Side-chain replacements in a minibinder against 7,8-dihydroneopterin aldolase

The target is 7,8-dihydroneopterin aldolase from Synechococcales.

Target sequence: MSAEARAADVYSDQILVRGLRLWAHVGVLEQERQLGQWFELDLTLAADLSRAAREDDLAASLDYSLLITALQQLARATVCLTLEQFSERILERAEQLYGAVPIQLELRKCSPPVPGFGGQVAVRRQRRWPAAAESASGAAGFPHG

Starting binder: DIAADKRLAAALEEVLERLEDRLSRIRDAILEVYSSEDPNSPDNRAYLKALREEQKGLARVYPVVMALYDEVMERIERAQ

In silico complex, binder last:
């Protein structure tokens, strides 16, 4: 277990990218892969932001604009069958940019091709997310419920 | 020269987004017809035909714009 794997638990600082629209050619239907469709991504990176905050130092923080641009480019070039595979490519690209930082994401298919359904289909993925932080966000919260 | 390429890339990305948005709206309209009470009505059949013709046209244009965008981005990357 690395120090980076516990960053979210120890520091609680996070960078959030919410509502990122991605156009990609992902789906089991051939027309989904040929024509493309919109996906939406929420992505959270755990990091210690205290130095960037103290020193107003861009180099001490994560450049989220680089991530956004890279993921938009990745998505347009992505052809695959499953939301899971697409989410894996997103995780891999984020790791190429930032290394072994804790990452959590939710990837949503905005208009699933299921007539009458009206809802959304999503996968939630995580990598190096500390078990204590994951437990606190889900289990320790009890349904407030 | 690199500044001109960056402006061109931004313009091409805007065009891609407009094509993507229209493709998405057409796809949603097609799905909506198939979830309706009478998807095979003469009005719905004519509507689907028009939607699929527009979809076909956009599908021909999209890879051309994408290829131009890729070329411009590659030039920008080589210059950096």
């Amino acid at each position: 277990m690395s120090a980076e794997a516990r960053a979210a638990d120890v520091y609680s600082d996070q960078i959030l990218v919410r509502g990122l629209r991605l156009w990609a050619h992902v789906g089991v239907l051939e027309q989904e892969r040929q024509l493309g469709q919109w996906f939406e991504l929420d992505l959270t990176l755990a990091a210690d932001l205290s130095r960037a905050a103290r020193e107003d130092d861009l180099a001490a923080s994560l450049d989220y604009s680089l991530l956004i641009t890279a993921l938009q480019q990745l998505a347009r070039a992505t052809v695959c069958l499953t939301l899971e595979q697409f989410s894996e490519r997103i995780l891999e690209r984020a790791e190429q940019l930032y290394g072994a930082v804790p990452i959590q994401l939710e990837l949503r298919k905005c208009s699933p091709p299921v007539p009458g359904f009206g809802g959304q289909v999503a996968v939630r993925r995580q990598r190096r997310w500390p078990a204590a932080a994951e437990s606190a966000s889900g289990a320790a919260g009890f349904p407030h419920g | 020269d690199i500044a001109a390429d960056k402006r061109l890339a931004a313009a091409l990305e805007e065009v891609l987004e407009r094509l993507e948005d229209r493709l998405s709206r057409i796809r949603d309209a097609i799905l909506e017809v198939y979830s309706s009470e009478d998807p095979n009505s003469p009005d719905n059949r004519a509507y689907l035909k028009a939607l699929r013709e527009e979809q076909k046209g956009l599908a021909r244009v999209y890879p051309v714009v994408m290829a131009l965008y890729d070329e411009v981005m590659e030039r920008i990357e080589r210059a950096q």

All structures and effects on binding here are computed predictions, presumably reasonable guesses, and none has been measured.

Is M66Y with Y69W an upgrade over the starting binder?

Prediction: Yes, it's an upgrade. On the binder's second helix, Y66 rests against target R76 as the methionine did. Where Y69 only grazed target Q73, W69 packs against both Q73 and R76. Broad rings probably cover these long side chains better, though neither replacement can be credited alone. Both enter the baseline, the design that the next variant builds on.

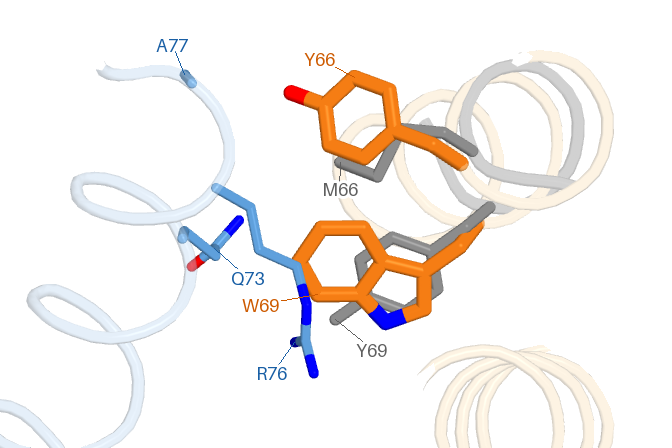
M66Y and Y69W beside target Q73, R76 and A77, with old side chains gray, new ones orange and target residues blue. Throughout, dashed lines are the polar contacts of just the one model drawn; the discussion ignores those that don't recur across predictions.

Is the Y34K, Y62R variant a stronger or weaker binder than the baseline?

Prediction: Much weaker, with no reliable placement on the target. Y34, on the binder's first helix, lay against target P115, while Y62, on the second, skimmed target W23, H25 and R76. Trading both rings for positive charges may cost packing and bring repulsion from R76.

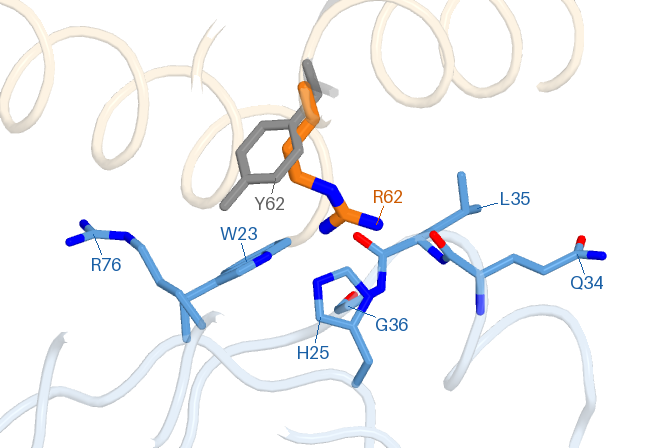
Y62R, overlaid on the baseline pose, near target W23, H25 and R76.

Could you help me understand how D21N with R27W affects recognition of the target?

Prediction: Recognition improves. On the first helix, N21 swaps a salt bridge to target R21 for a hydrogen bond and keeps the bond to target W38. W27 gives up arginine's salt bridge to target E32 and hydrogen bond to Q37, but packs against target Q31, E32, L35 and P113 and still bonds to the S111 backbone. Tryptophan plausibly suits this site by combining a broad face with a hydrogen bond donor, though its share of the gain is unknown. Both replacements join the baseline.

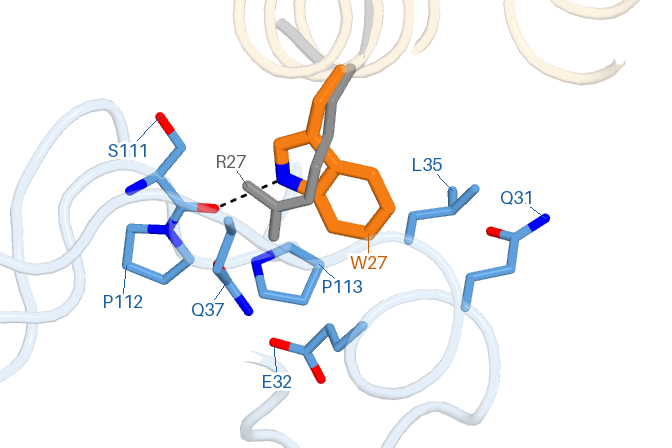
R27W among target Q31, E32, L35, Q37, S111 and P113.

Is S24D with Y62R an upgrade over the baseline for binding?

Prediction: No, it's a large downgrade, and no dependable complex emerges. Binder S24 only brushed target W23 and W38, and binder Y62 also made light contact. Y62R now features in two severe setbacks, which casts suspicion on it without isolating it.

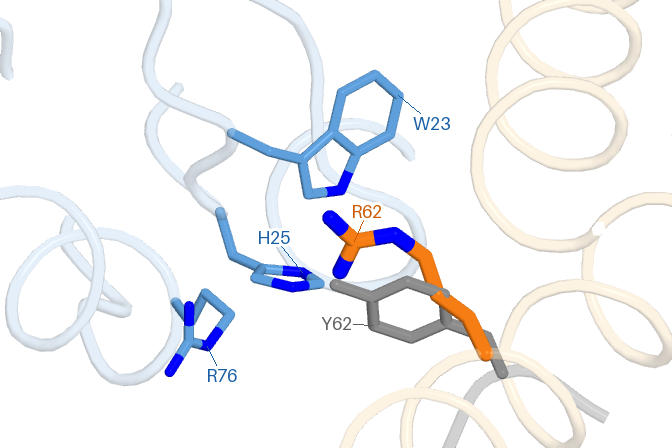
Y62R near target W23, H25 and R76.

Is the E13D, D28K variant a stronger or weaker binder than the baseline?

Prediction: Neither, about on par, so the baseline stays. On the first helix, the shorter D13 still forms a salt bridge with target R76, and K28 leans on target S111 where aspartate made a hydrogen bond. Binder W27 loses touch with target L35, apparently at little cost.

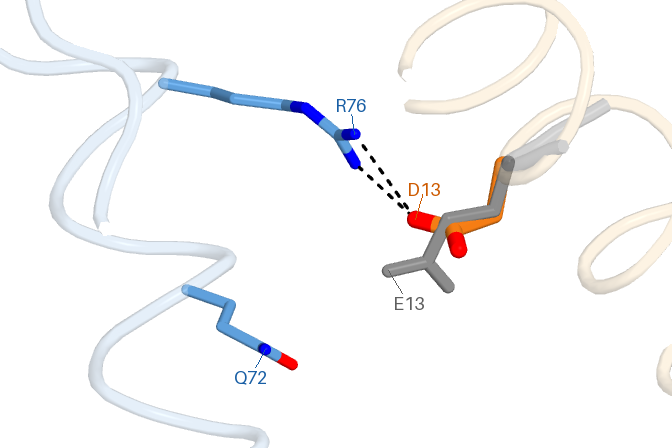
E13D beside target Q72 and R76.

I wonder what A59S with M73L does to recognition of the target?

Prediction: Recognition looks essentially the same, and neither is kept. On the second helix, residue 59 grazes target L35 as either alanine or serine, and leucine takes over methionine's packing against target Q73.

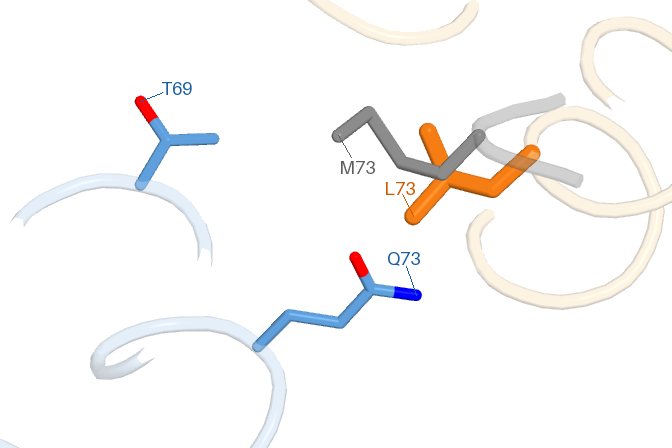
M73L beside target T69 and Q73.

Is E13D with M73L an upgrade over the baseline?

Prediction: No, it's a sideways move. The salt bridge to target R76 and the packing against target Q73 both survive, suggesting that these binder positions tolerate a change of shape when the chemistry is conserved.

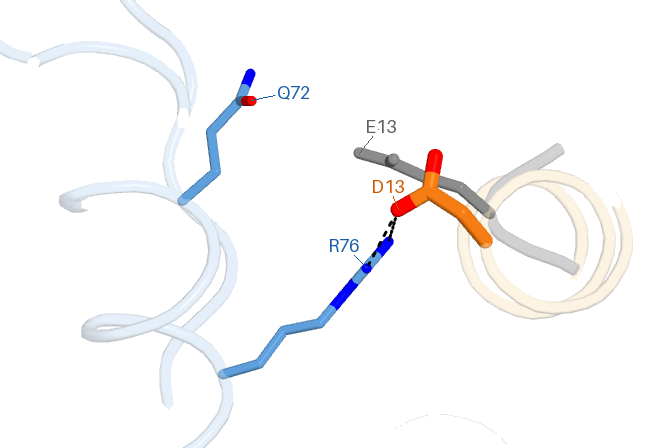
E13D with target Q72 and R76.

Does the S24D, D28K variant bind more strongly or more weakly than the baseline?

Prediction: Neither, it is about level. D24 lies more fully against target W38 than serine did, while K28 again trades the hydrogen bond to target S111 for packing, and binder W27 leaves target L35. Since S24D is tolerated here, Y62R looks the likelier culprit in their earlier pairing.

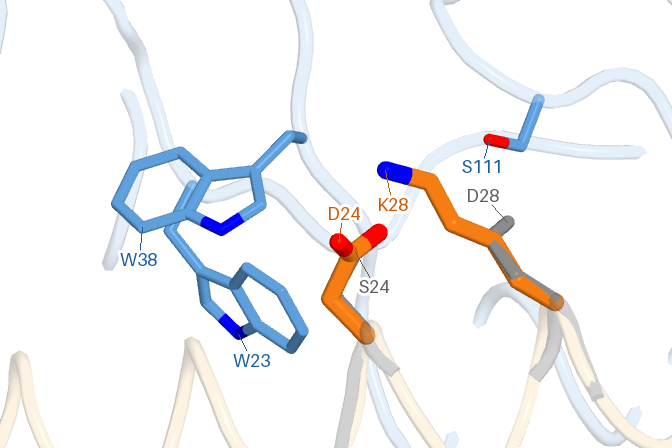
S24D and D28K near target W23, W38 and S111.

Could you explain the effect of E20M with W69T on recognition?

Prediction: Recognition suffers. On the first helix, E20 lay against target W23 and W38 and formed a salt bridge with R76; M20 keeps only W23. The small T69 scarcely reaches target R76 and leaves Q73. Binder N21 also loses both hydrogen bonds, and new ones from binder Y62 to target W23 and H25 apparently cannot compensate.

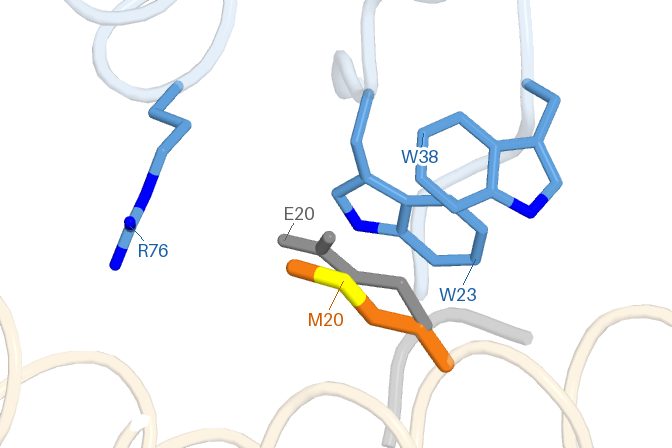
E20M beside target W23, W38 and R76.

Is Y34W with Y66G an upgrade over the baseline for binding?

Prediction: No, it's a downgrade. W34 meets target L29 instead of P115, G66 has no side chain to lay against target R76, and binder M73 loses target Q73. Glycine may also loosen the helix, but either replacement could be responsible.

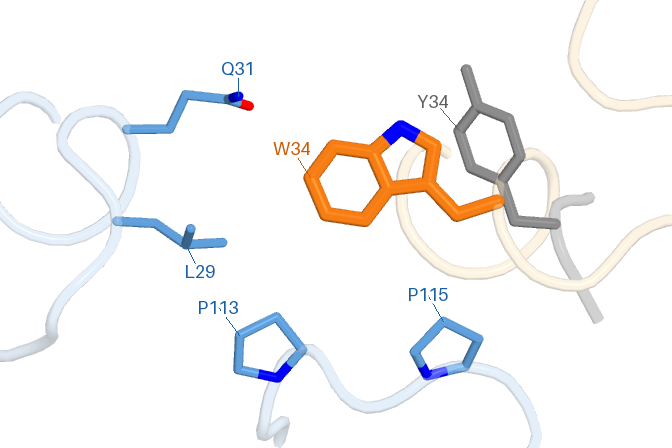
Y34W among target L29, Q31, P113 and P115.

Is the E20G, Y62K variant a stronger or weaker binder than the baseline?

Prediction: Far weaker, with no trustworthy bound arrangement. Glycine removes the side chain that spanned target W23, W38 and R76, while lysine again puts a positive charge at binder position 62, near that arginine. Both are plausible causes.

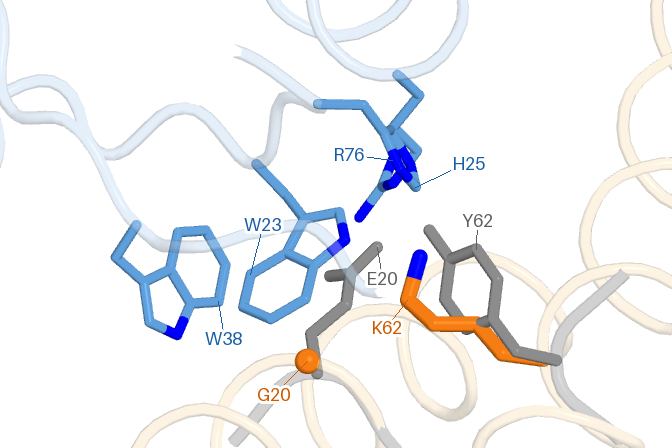
Y62K and E20G, overlaid on the baseline pose, near target W23, H25, W38 and R76.

I wonder how S24G with Y66L affects recognition of the target?

Prediction: Recognition suffers. G24 still skims target W23 and W38, and L66 still meets target R76, so the direct contacts explain little. Elsewhere, binder N21 loses both hydrogen bonds and W27 parts from target L35, perhaps because glycine makes the first helix more flexible.

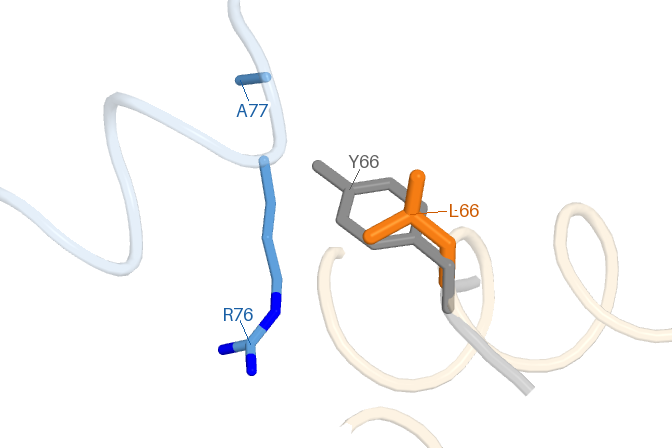
Y66L beside target R76 and A77.

Is L23I with Y34H an upgrade over the baseline?

Prediction: No, it's a steep downgrade. On the first helix, I23 keeps leucine's contact with target W23 and adds L35, while H34 stays on target P115. Despite other added contacts, three links disappear: binder L16 to target R76, binder E20 to target W38, and binder N21 to target R21. The branched isoleucine or the smaller ring may seat the helix less well.

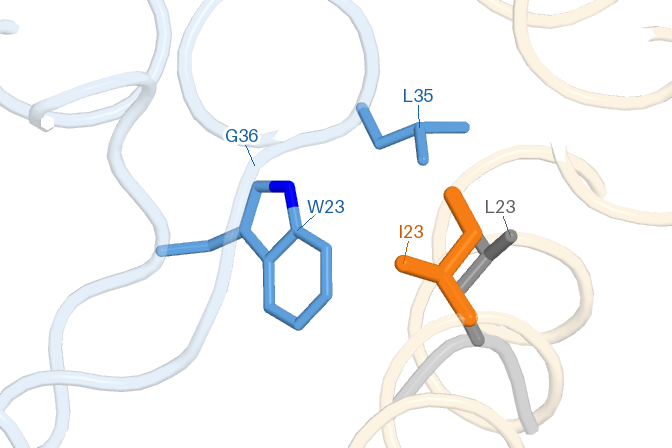
L23I near target W23, L35 and G36.

Is the E17Y, S24D variant a stronger or weaker binder than the baseline?

Prediction: Weaker. On the first helix, E17 hardly reached target R76, whereas Y17 hydrogen bonds to target Q72 and joins D24 against target W38. Farther along, binder S35 exchanges its bond to the target G116 backbone for contact with P115, and binder W27 loses target L35. The lost backbone bond may matter, but the contacts give no clear explanation.

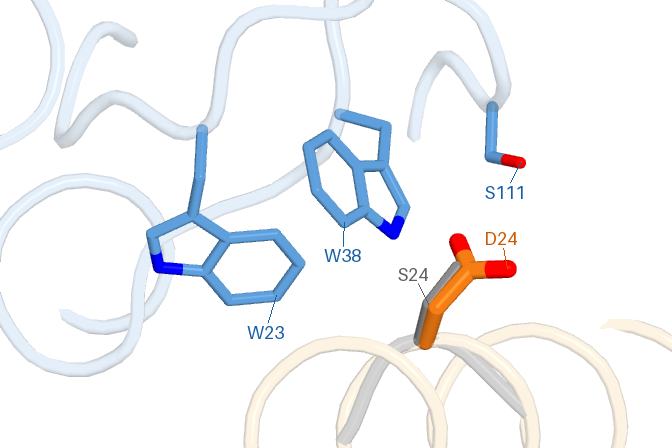
S24D near target W23, W38 and S111.

Could you help me understand what S24W with W69Q does to recognition?

Prediction: Recognition suffers badly. W24 turns serine's light touch into packing against target W23 and W38 and adds a hydrogen bond to S111. However, Q69 only grazes target R76, binder M73 loses target Q73, and binder W27 loses target L35. Both variants that remove W69 fall behind, suggesting that its ring matters, although bulk at position 24 may also hurt.

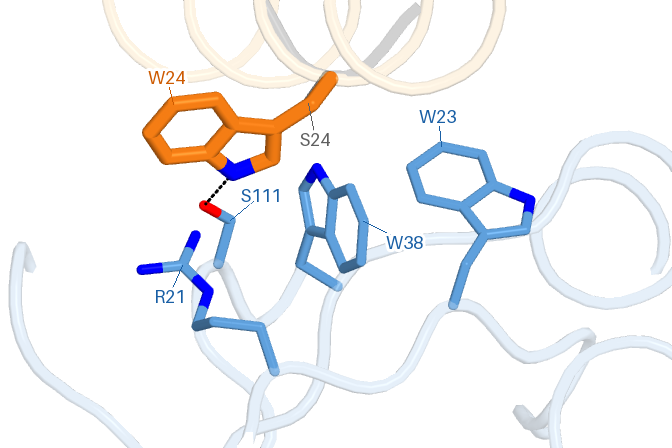
S24W among target R21, W23, W38 and S111.

Is L16E with A59F an upgrade over the baseline for binding?

Prediction: No, it's a major downgrade, and the binder finds no convincing position. L16, on the first helix, rested against target R76, and A59 sat just within reach of target L35. Glutamate might have paired with the arginine, but it removes a nonpolar surface, and phenylalanine may be too large for alanine's space.

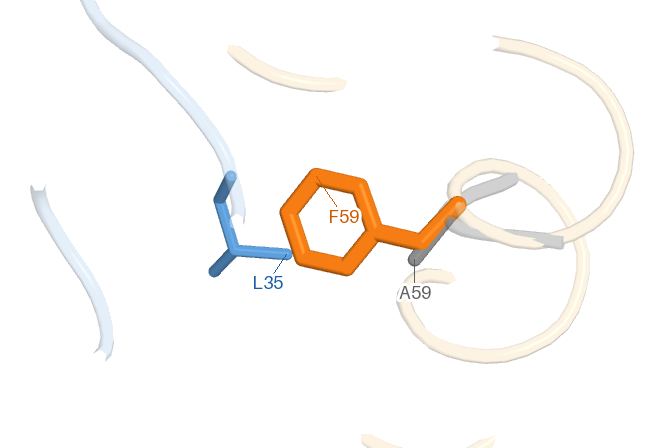
A59F, overlaid on the baseline pose, beside target L35.

Does the N21L, Q55V variant bind more strongly or more weakly than the baseline?

Prediction: Much more weakly. Leucine cannot make asparagine's hydrogen bonds to target R21 and W38 and finds no lasting contact. On the second helix, V55 meets target Q31 instead of L35. The binder shifts, gaining some contacts while its L16, E20 and W27 lose target R76, W38 and E32, respectively. The original polar side chains may help hold it in register.

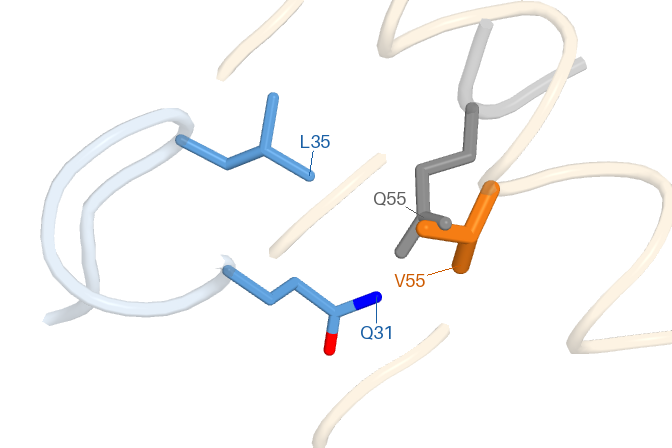
Q55V beside target Q31 and L35.

I wonder how well the binder recognises the target with L23E and S35N?

Prediction: Recognition suffers. E23 retains target W23 and adds L35, and N35 preserves serine's bond to the target G116 backbone. Yet binder E20, W27 and Y34 lose target W38, L35 and P115, respectively. A charge between two nonpolar target side chains is probably costly, since it must shed water without gaining a partner.

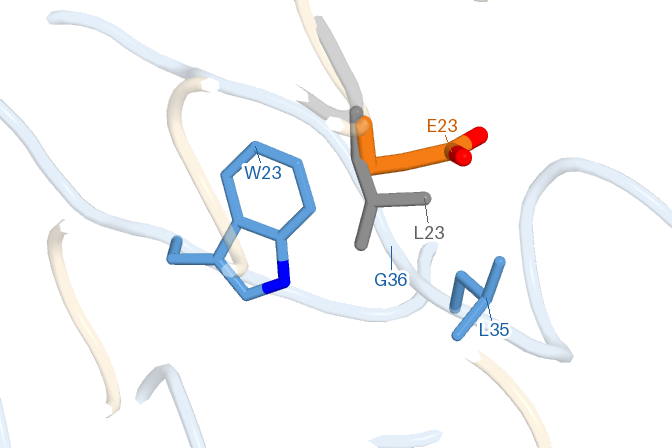
L23E near target W23, L35 and G36.

Is E20R with W27Y an upgrade over the baseline?

Prediction: No, it's a large downgrade. R20 still touches target W23 but puts a like charge beside target R76, where there was a salt bridge. Y27 leaves tryptophan's site for target W23, Q37, S111 and the G36 backbone. The binder shifts, and its N21 loses both hydrogen bonds. Repulsion and the relocated ring may each contribute.

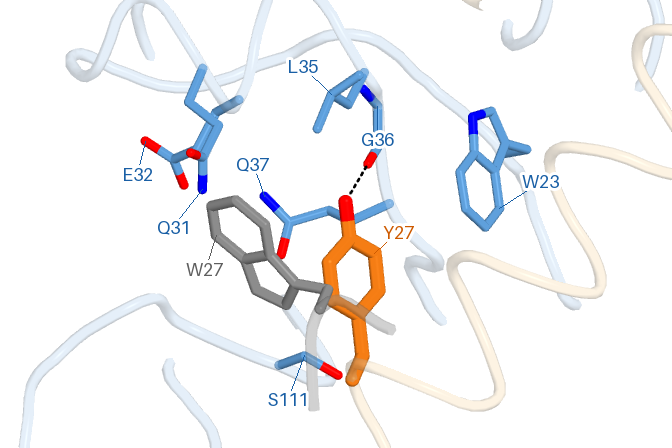
W27Y among target W23, Q31, E32, L35, G36, Q37 and S111.

Which design comes out best overall?

The starting binder with D21N, R27W, M66Y and Y69W is predicted to bind better than the original, and its interface is modelled with confidence.

Final sequence: DIAADKRLAAALEEVLERLENRLSRIWDAILEVYSSEDPNSPDNRAYLKALREEQKGLARVYPVVYALWDEVMERIERAQ

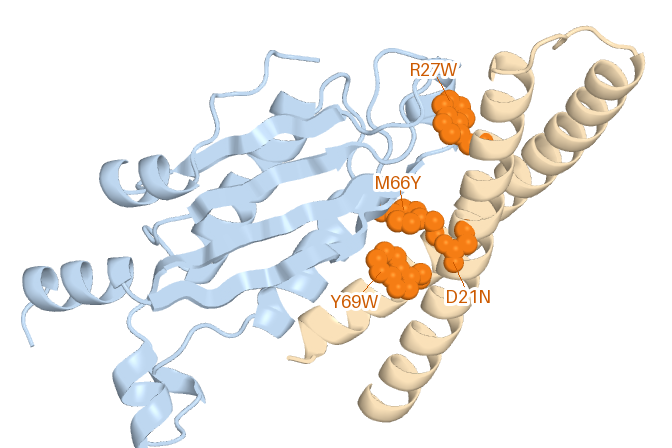
The whole final complex, with the target pale blue, the binder pale orange and the side chains from D21N, R27W, M66Y and Y69W as orange spheres.

What does this target want from a binder?

Because the replacements come in pairs, preferences at single positions are inferences. The predictions favor surrounding target R76 with acids at binder positions 13 and 20, leucine at 16 and aromatic rings at 66 and 69, with W69 and a nonpolar residue at 73 also covering target Q73. Along the first helix, they favor N21 bonding to target R21 and W38, leucine at 23 against target W23, and tryptophan at 27 against target Q31, E32 and P113. Binder Y34 and S35 hold the target loop at P115 and G116, and binder Q55 meets target L35.

The predictions tolerate E13D, D28K, A59S and M73L in the pairings tried. They disfavor variants with positive charge at binder position 20 or 62, acids at 16 or 23, glycine in the interface helices, or smaller side chains at 66 and 69. Added contacts are no assurance of better predicted binding when the established ones around target R21, W38 and R76 are lost.